Scientist: The target is a DUF2384 domain-containing protein from Alphaproteobacteria: MSAAKSVAAAVSGSIDTAQTRDALEIFSEIAEHWGLSTDQQINLLGSPARSTFFKWKKEGGTLPADTQERLSHIYSIYKALEILLPDTSVADGWMKRSNRAFAGESALERALTGLSGVYEVRRYLDAQRG

The starting nanobody, numbered sequentially along its chain, is: QVQLQESGGGLVQAGGSLRLSCAASGTIFSINYMGWYRQAPGKERELVAGIKDDGTTSYADSVKSRFTISRDNAKNTVYLQMNSLKPEDTAVYYCAANLLPRSKKFYWGQGTQVTVSS

The two are predicted to dock like this:
């Protein structure tokens, strides 16, 4: 492997400042619909420092791969809810509702435990779509 | 940031055909909706055709049966096949996209001129 070409390819795989700002705008819209607190938003993105979270929203920056994966799952969760639950108020409230599938916890409580919890919620909803 | 690149515009005689393309880039998300809008000088921008990631389409009545929208989700690219073109189809055609259902945030391309001569 050519070291020079491999380094360039690896750097080009990162998302840029404008992409980060756009991604955080989308996340903020989802968070508004779900009624999430700032602390819950920070947790769902992988618990960045508070200053880093607000920097991402205002100026952009480089998102860690973990945060990019979380955003992908959260986006997919939102889309699945739109498909499964045509009533907007039911769809927007679903993440906070107590749920038998999560042992009486909410899907949000499960997602706040970590990336595996976020993925578990996504997988559950994907299974409901058939 | 999300970037939309239109191509395929130009000058064509009435009754002719054109195919517009728009490629989206610059996002880690799939694209929820892509569409074509047009604006003639002094007129409001109007919807021409739209398509969602599940393939659901919509068309303005004025272009139904003459225009066909399609998309390639793997390439985040939308196409507009325009047949039986009329002088009143003359306009700047803009690609538009949003990333999230019920989002008010739309991204727009720079536009491509379509001119239909009689």
């Amino acid at each position: 492997m050519s070291a020079a070409k491999s380094v360039a390819a690896a750097v080009s795989g990162s998302i840029d400042t404008a992409q980060t700002r756009d991604a955080l705008e989308i996340f903020s819209e989802i968070a508004e619909h779900w009624g999430l607190s700032t602390d819950q938003q920070i947790n769902l993105l992988g618990s960045p420092a508070r200053s880093t979270f607000f920097k991402w929203k205002k100026e952009g920056g480089t998102l860690p791969a973990d945060t990019q994966e979380r955003l992908s799952h959260i986006y997919s969760i939102y889309k699945a809810l739109e498909i499964l639950l045509p009533d907007t108020s039911v769809a927007d409230g679903w993440m906070k509702r107590s749920n038998r599938a999560f042992a009486g916890e909410s899907a949000l409580e499960r997602a706040l435990t970590g990336l595996s919890g976020v993925y578990e919620v996504r997988r559950y909803l994907d299974a409901q779509r058939g | 940031q999300v970037q939309l690149q239109e191509s395929g515009g130009g000058l064509v005689q009435a009754g002719g055909s054109l195919r517009l393309s728009c490629a989206a880039s610059g996002t880690i998300f799939s694209i929820n909706y892509m569409g074509w809008y047009r604006q003639a000088p002094g007129k409001e921008r109007e919807l021409v055709a739209g398509i969602k990631d599940d393939g659901t389409t919509s068309y303005a009545d004025s272009v139904k049966s003459r225009f066909t929208i399609s998309r390639d989700n793997a390439k985040n690219t939308v196409y507009l096949q325009m047949n039986s073109l009329k002088p009143e189809d003359t306009a700047v055609y803009y690609c538009a996209a949003n990333l999230l259902p019920r989002s008010k945030k739309f991204y727009w391309g720079q536009g491509t001129q379509v001119t239909v001569s009689s």

Colleague: The structures and the changes in binding are all computed, not measured.

Scientist: Is the Thr56Met variant a weaker or stronger partner for the target?

Colleague: Apparently neither, going by the prediction. Binder position 56 is in CDR2, and neither threonine nor methionine makes lasting contact there, so the longer, greasier side chain has nothing to work with. The binder's Tyr107 slips off target Asp22 at no evident cost. The starting design remains the incumbent.

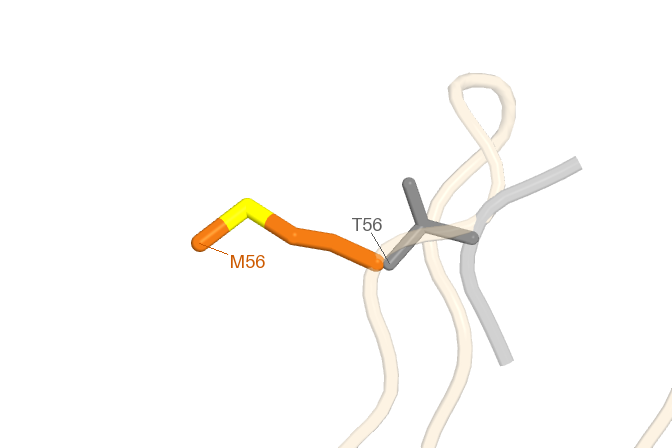
Close-up of Thr56Met, with the old side chain gray and the new one orange; target residues, blue in these close-ups, are too distant to be drawn here. In every panel, a dashed line is a polar contact in that particular model; only those that persist from model to model count as bonds in the text.

Scientist: Is it true that Pro101Leu binds more poorly than the incumbent?

Colleague: Yes, it is predicted to. Pro101, in CDR3, rests against the target's Tyr78, Lys79 and Glu82, and its backbone hydrogen-bonds to Tyr78. Leucine only grazes Glu82. New hydrogen bonds from binder Gln1 to target Asp22 and binder Ser30 to target Lys79 don't compensate. Proline's ring probably holds the loop in a shape that fits this helix, so it stays.

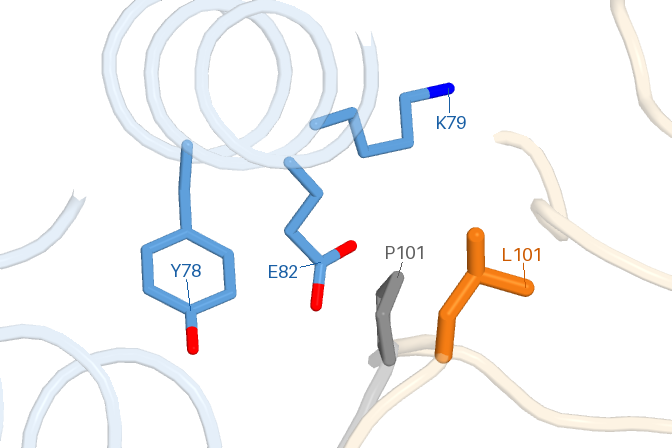
Close-up of Pro101Leu with target Tyr78, Lys79 and Glu82.

Scientist: Is Tyr107Val an upgrade over the incumbent for binding?

Colleague: No, it's a predicted downgrade. Tyr107, in CDR3, lies against target Asp22, while the shorter valine finds no stable partner. Binder Ile28 picks up target Gln19, but that isn't enough. The Asp22 contact also vanished harmlessly with Thr56Met, so its loss may not be the whole explanation.

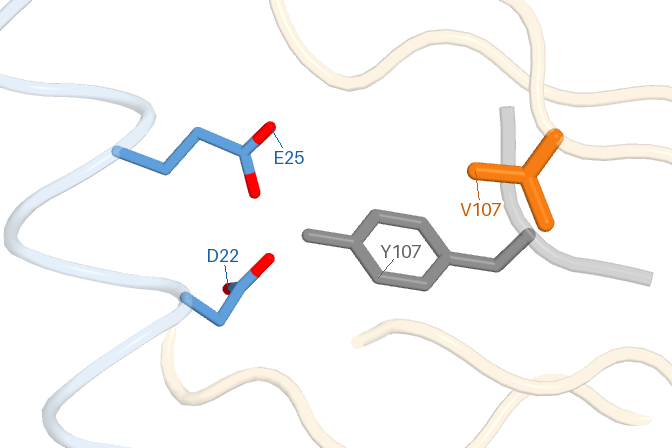
Close-up of Tyr107Val with target Asp22 and Glu25.

Scientist: Can you tell me whether Phe29Tyr + Leu99Ile + Leu100Phe improves or worsens binding?

Colleague: It worsens predicted binding. In the incumbent, CDR1's Phe29 sits among the target's Ala23, Ile26, Leu71 and Tyr75. In CDR3, Leu99 touches target Ile26 and makes a backbone hydrogen bond to Tyr75, while Leu100 meets target Ile26, Glu29, Ile30, Tyr75 and Tyr78. The variant can't be placed reliably, so there are no new contacts to compare. An added hydroxyl, altered branching or a bulkier ring could each upset this largely hydrophobic patch, and none can be singled out.

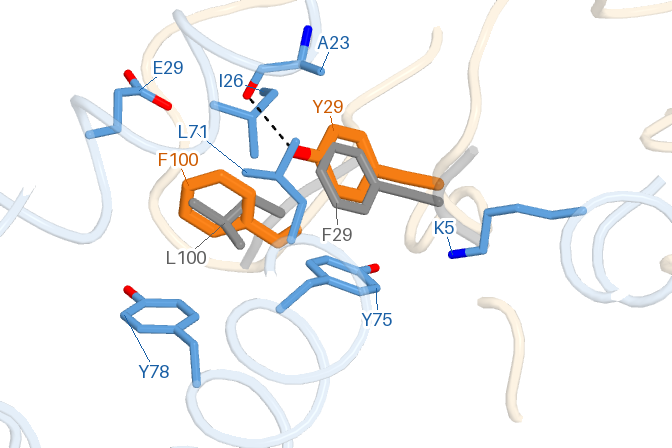
Close-up of Leu100Phe and Phe29Tyr with target Lys5, Ala23, Ile26, Glu29, Leu71, Tyr75 and Tyr78.

Scientist: Should I prioritize Gly26Phe when choosing which binders to make?

Colleague: There's no particular reason to, as predicted binding is about the same. Gly26, in CDR1, offers a backbone hydrogen bond to target Gln19. Phenylalanine instead covers target Asp22, Ala23 and Ile26, and binder Thr27 takes over bonding to Gln19. However, the binder's Phe29 loses Ala23 and its Tyr107 loses Asp22. The new ring seems mostly to claim surface that was already covered, and the incumbent stands.

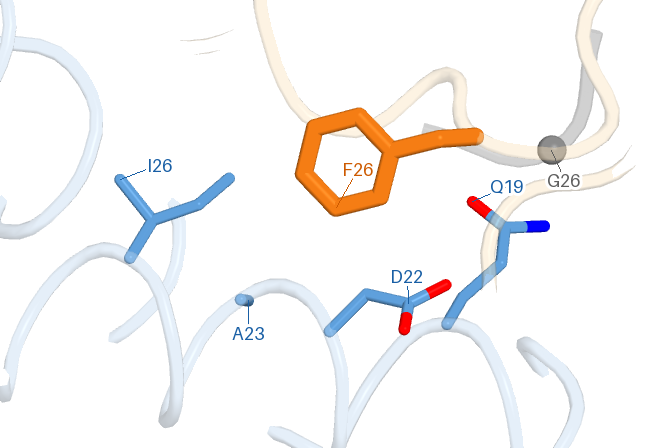
Close-up of Gly26Phe with target Gln19, Asp22, Ala23 and Ile26.

Scientist: Does Tyr107Ile make a weaker or stronger partner?

Colleague: Weaker, the prediction suggests. Like valine, isoleucine gives up tyrosine's contact with target Asp22 and settles against nothing else. Both are nonpolar and branch close to the backbone, so they may lack the reach and polar tip that suit this acidic edge. We keep tyrosine.

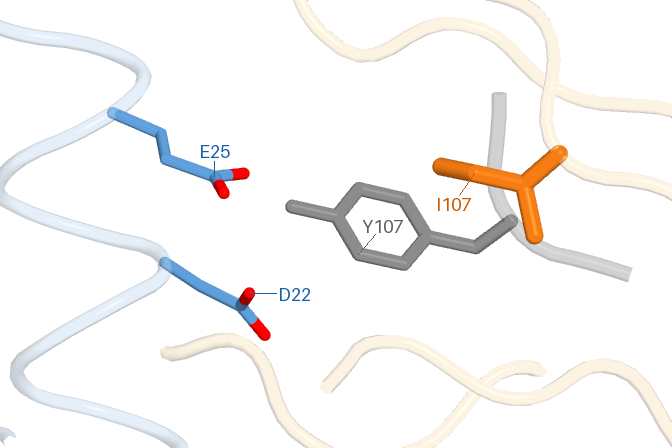
Close-up of Tyr107Ile with target Asp22 and Glu25.

Scientist: Is it true that Ser30Pro binds more poorly than the incumbent?

Colleague: No, it is predicted to bind more strongly. Ser30, in CDR1, makes a backbone hydrogen bond to target Tyr75. Proline keeps that bond and also presses its ring against the tyrosine. Binder Asn32 gains a hydrogen bond to target Lys79, while binder Tyr107 leaves Asp22. Proline plausibly supplies both nonpolar surface and a stiffer loop. This variant becomes the incumbent.

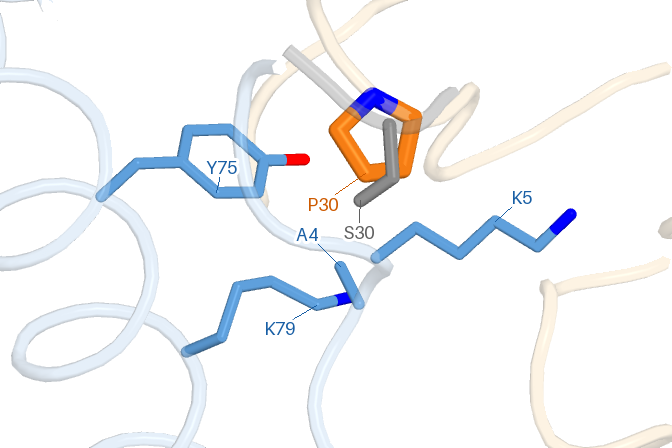
Close-up of Ser30Pro with target Ala4, Lys5, Tyr75 and Lys79.

Scientist: Is Gly26Asp + Phe29Trp + Leu99Tyr an upgrade?

Colleague: Yes, it's a predicted upgrade. At binder position 26, glycine and aspartate both just brush target Gln19. Phe29 touches target Val7, Ala23, Ile26 and Tyr75 in the incumbent, and tryptophan trades Val7 for Leu71. Tyr99 keeps leucine's contact with target Ile26 but drops the backbone bond to Tyr75.

Elsewhere, binder Ile28 moves from target Ile15 to Asp22, binder Tyr107 returns to Asp22, and the backbone of binder Lys104 bonds to target Glu29. Larger aromatics may fill the hydrophobic patch better, but this round can't divide the credit. All three changes join the incumbent.

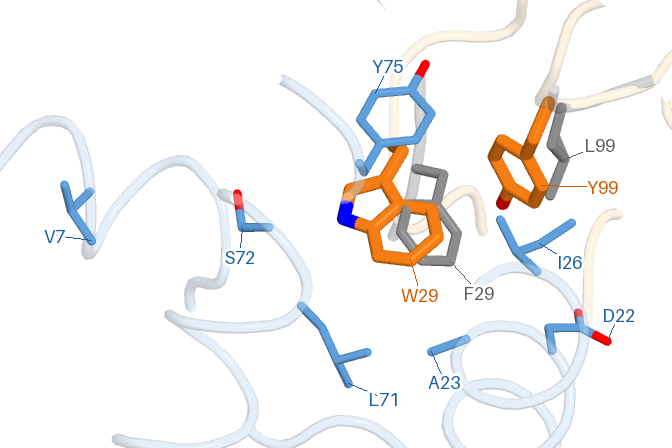
Close-up of Phe29Trp and Leu99Tyr with target Val7, Asp22, Ala23, Ile26, Leu71, Ser72 and Tyr75.

Scientist: Does Thr27Lys + Arg102Lys + Ser103Asn improve or worsen binding?

Colleague: It worsens predicted binding greatly. Thr27, in CDR1, hardly reaches target Gln19. In CDR3, Ser103 hydrogen-bonds to target Glu29, and Arg102 forms salt bridges with target Glu82 and Asp92, hydrogen-bonds to Tyr78 and leans on Thr88. No dependable arrangement emerges for the variant. Lysine keeps the charge but lacks arginine's broad head, which can engage several partners at once. That makes it a suspect, though the other two changes may share the blame.

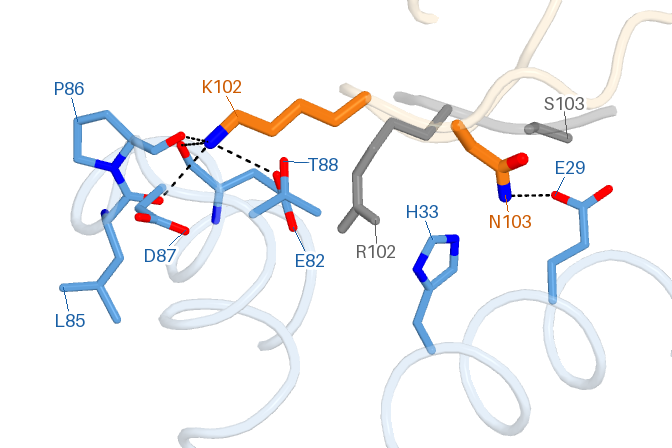
Close-up of Arg102Lys and Ser103Asn with target Glu29, His33, Glu82, Leu85, Pro86, Asp87 and Thr88.

Scientist: Should I prioritize Arg102Pro?

Colleague: No, predicted binding falls sharply. Proline merely skims target His33, giving up both salt bridges and arginine's contacts with Tyr78 and Thr88. Binder Pro101 also loses its backbone bond to target Tyr78, and binder Pro30 no longer nestles against Tyr75. This acidic site seems to need a long, positive hydrogen-bond donor, and a second consecutive proline may distort the loop too. Arginine stays.

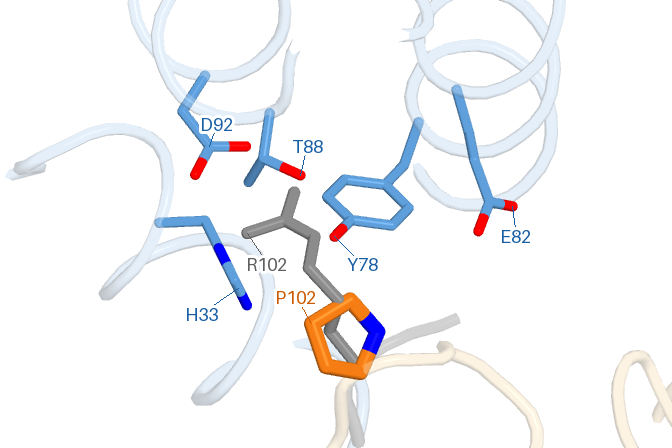
Close-up of Arg102Pro with target His33, Tyr78, Glu82, Thr88 and Asp92.

Scientist: Is the Pro30Gly variant a weaker or stronger partner?

Colleague: Much weaker, it appears from the prediction. Glycine keeps the backbone bond to target Tyr75 but has no ring to lay against it. The binder's Ile28 and Tyr107 both let go of target Asp22. Ile28 reaches target Ile15 instead, and binder Gln1 and Tyr99 gain backbone bonds to Asp22 and Tyr75, without rescuing it. Since serine, glycine and proline all make the same bond, proline's advantage probably lies in its packing and rigidity.

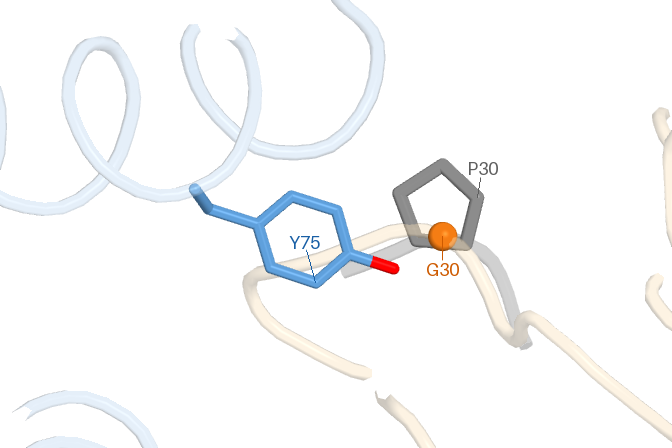
Close-up of Pro30Gly with target Tyr75.

Scientist: Is it true that Ile28Met binds more poorly than the incumbent?

Colleague: No, the prediction has it binding more strongly. Ile28, in CDR1, lies along the target helix at Gln19, Asp22 and Ala23. Methionine keeps all three and adds Ile15 in the adjoining loop. Binder Trp29 now also touches Ile15 and hydrogen-bonds to target Ser72, and binder Arg102 gains target His33. The longer, flexible side chain seems able to span helix and loop together, where isoleucine tends to alternate between Ile15 and Asp22. This is the new incumbent.

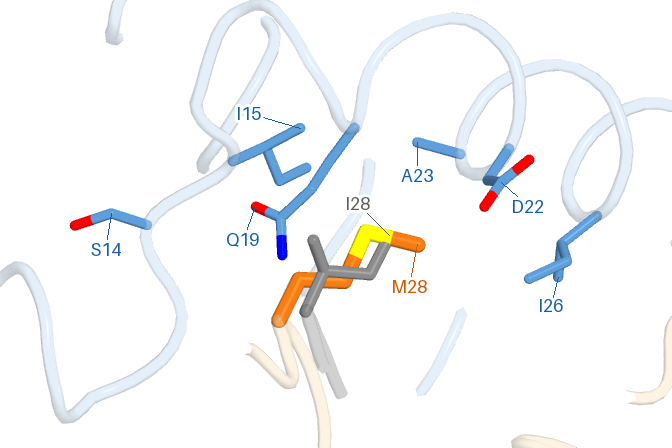
Close-up of Ile28Met with target Ser14, Ile15, Gln19, Asp22, Ala23 and Ile26.

Scientist: Is Trp29Phe an upgrade over the incumbent?

Colleague: No, it's a large predicted downgrade. Phenylalanine retains target Ala23, Ile26, Leu71 and Tyr75, but loses Ile15 and Ser72, including the hydrogen bond. Binder Met28 also loses Ile15, and CDR3's Lys105 loses its salt bridge to target Asp22 and its packing against Glu25. Extra contacts from binder Tyr99 and Pro101 don't offset this. The reversal isolates tryptophan's value in this design, which likely comes from its wider ring and its NH donor.

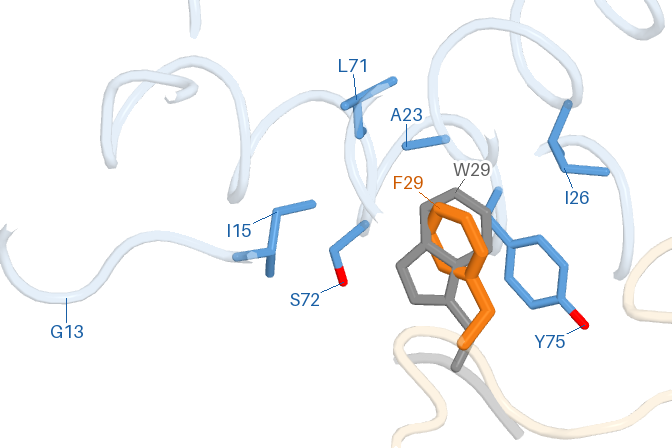
Close-up of Trp29Phe with target Gly13, Ile15, Ala23, Ile26, Leu71, Ser72 and Tyr75.

Scientist: Can you tell me whether Tyr99Phe improves or worsens binding?

Colleague: It worsens it greatly in the prediction. Phenylalanine still touches target Ile26 and even adds a backbone bond to Tyr75, but the binder shifts position. Its Asp26 loses a backbone bond to target Gln19, and its Met28 leaves Gln19 and Asp22, while its Thr27 and Pro101 pick up target Ser6 and Tyr78. Only a hydroxyl is removed, and that group has no evident bond to the target, so the contacts don't explain why it matters so much. Tyrosine stays.

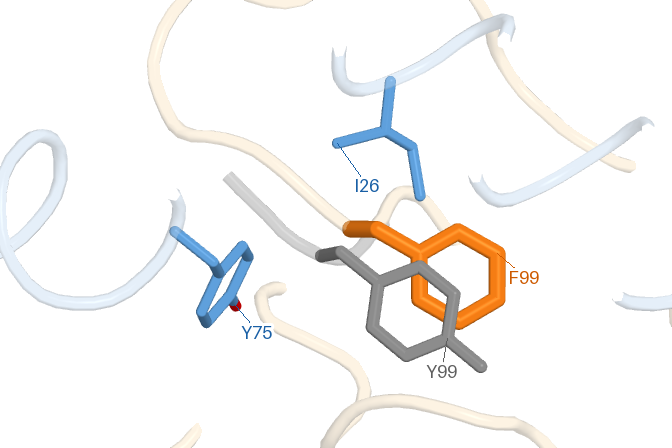
Close-up of Tyr99Phe with target Ile26 and Tyr75.

Scientist: Should I prioritize Trp29Thr + Pro30Met + Lys105His?

Colleague: No, predicted binding drops steeply. Thr29 abandons tryptophan's whole pocket and just brushes target Ser6 and Val7. Met30 loses proline's hold on target Tyr75 and only grazes Lys79. Lys105 forms salt bridges with target Asp22 and Glu25 and lies against Glu25 and Ile26, whereas the shorter, mostly neutral histidine makes hydrogen bonds to Glu25 and, through the backbone, Glu29.

The binder shifts again, with Asp26 and Met28 losing target Gln19 and Met28 also losing Asp22. The damage fits the earlier single changes at positions 29 and 30, but it can't be apportioned among the three.

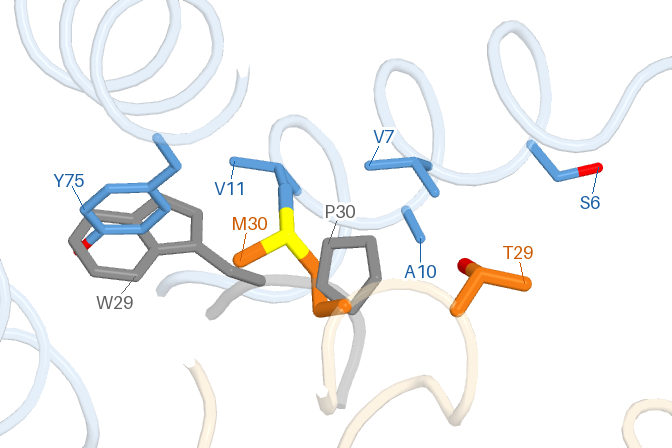
Close-up of Trp29Thr and Pro30Met, with the old binder laid onto the new pose, showing target Ser6, Val7, Ala10, Val11 and Tyr75.

Scientist: Which design comes out best overall?

Colleague: The one carrying Gly26Asp + Ile28Met + Phe29Trp + Ser30Pro + Leu99Tyr. It is predicted to bind far better than the starting design, with a confidently modelled interface.

Its sequence is: QVQLQESGGGLVQAGGSLRLSCAASDTMWPINYMGWYRQAPGKERELVAGIKDDGTTSYADSVKSRFTISRDNAKNTVYLQMNSLKPEDTAVYYCAANYLPRSKKFYWGQGTQVTVSS

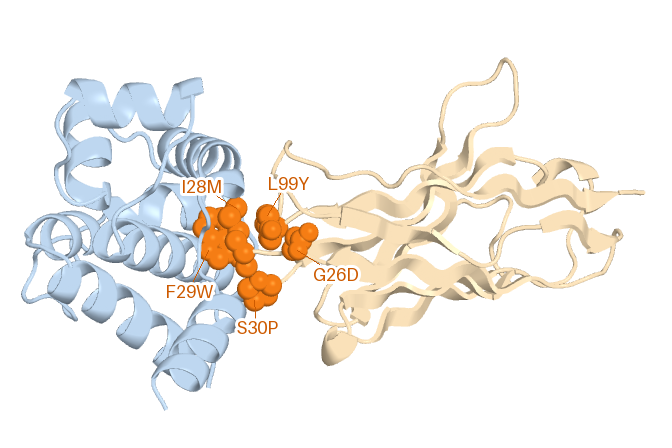
The whole final complex, with the target pale blue, the binder pale orange and the side chains that differ from the start as orange spheres.

Scientist: So what does this target want from a binder?

Colleague: The predictions favor close cover of the hydrophobic patch around target Ile15, Ala23, Ile26, Leu71 and Tyr75. In CDR1, that means a long, flexible methionine at 28, a tryptophan at 29 that can also bond to target Ser72, and a rigid proline at 30. In CDR3, they favor tyrosine over phenylalanine at 99, proline at 101, arginine at 102 for target Glu82 and Asp92, and tyrosine at 107 beside target Asp22.

The binder's Leu100 fills the middle of the interface, while its Ser103, Lys105 and Asp53 pair with target Glu29, Asp22 and Glu25, and Lys79 respectively, though none is tested alone. Binder positions 26 and 56 look more tolerant.

The predictions argue against shrinking position 29, loosening either proline, removing the charge at 102 or putting branched aliphatics at 107. Even a conservative swap can be costly when it pulls neighboring residues off the target.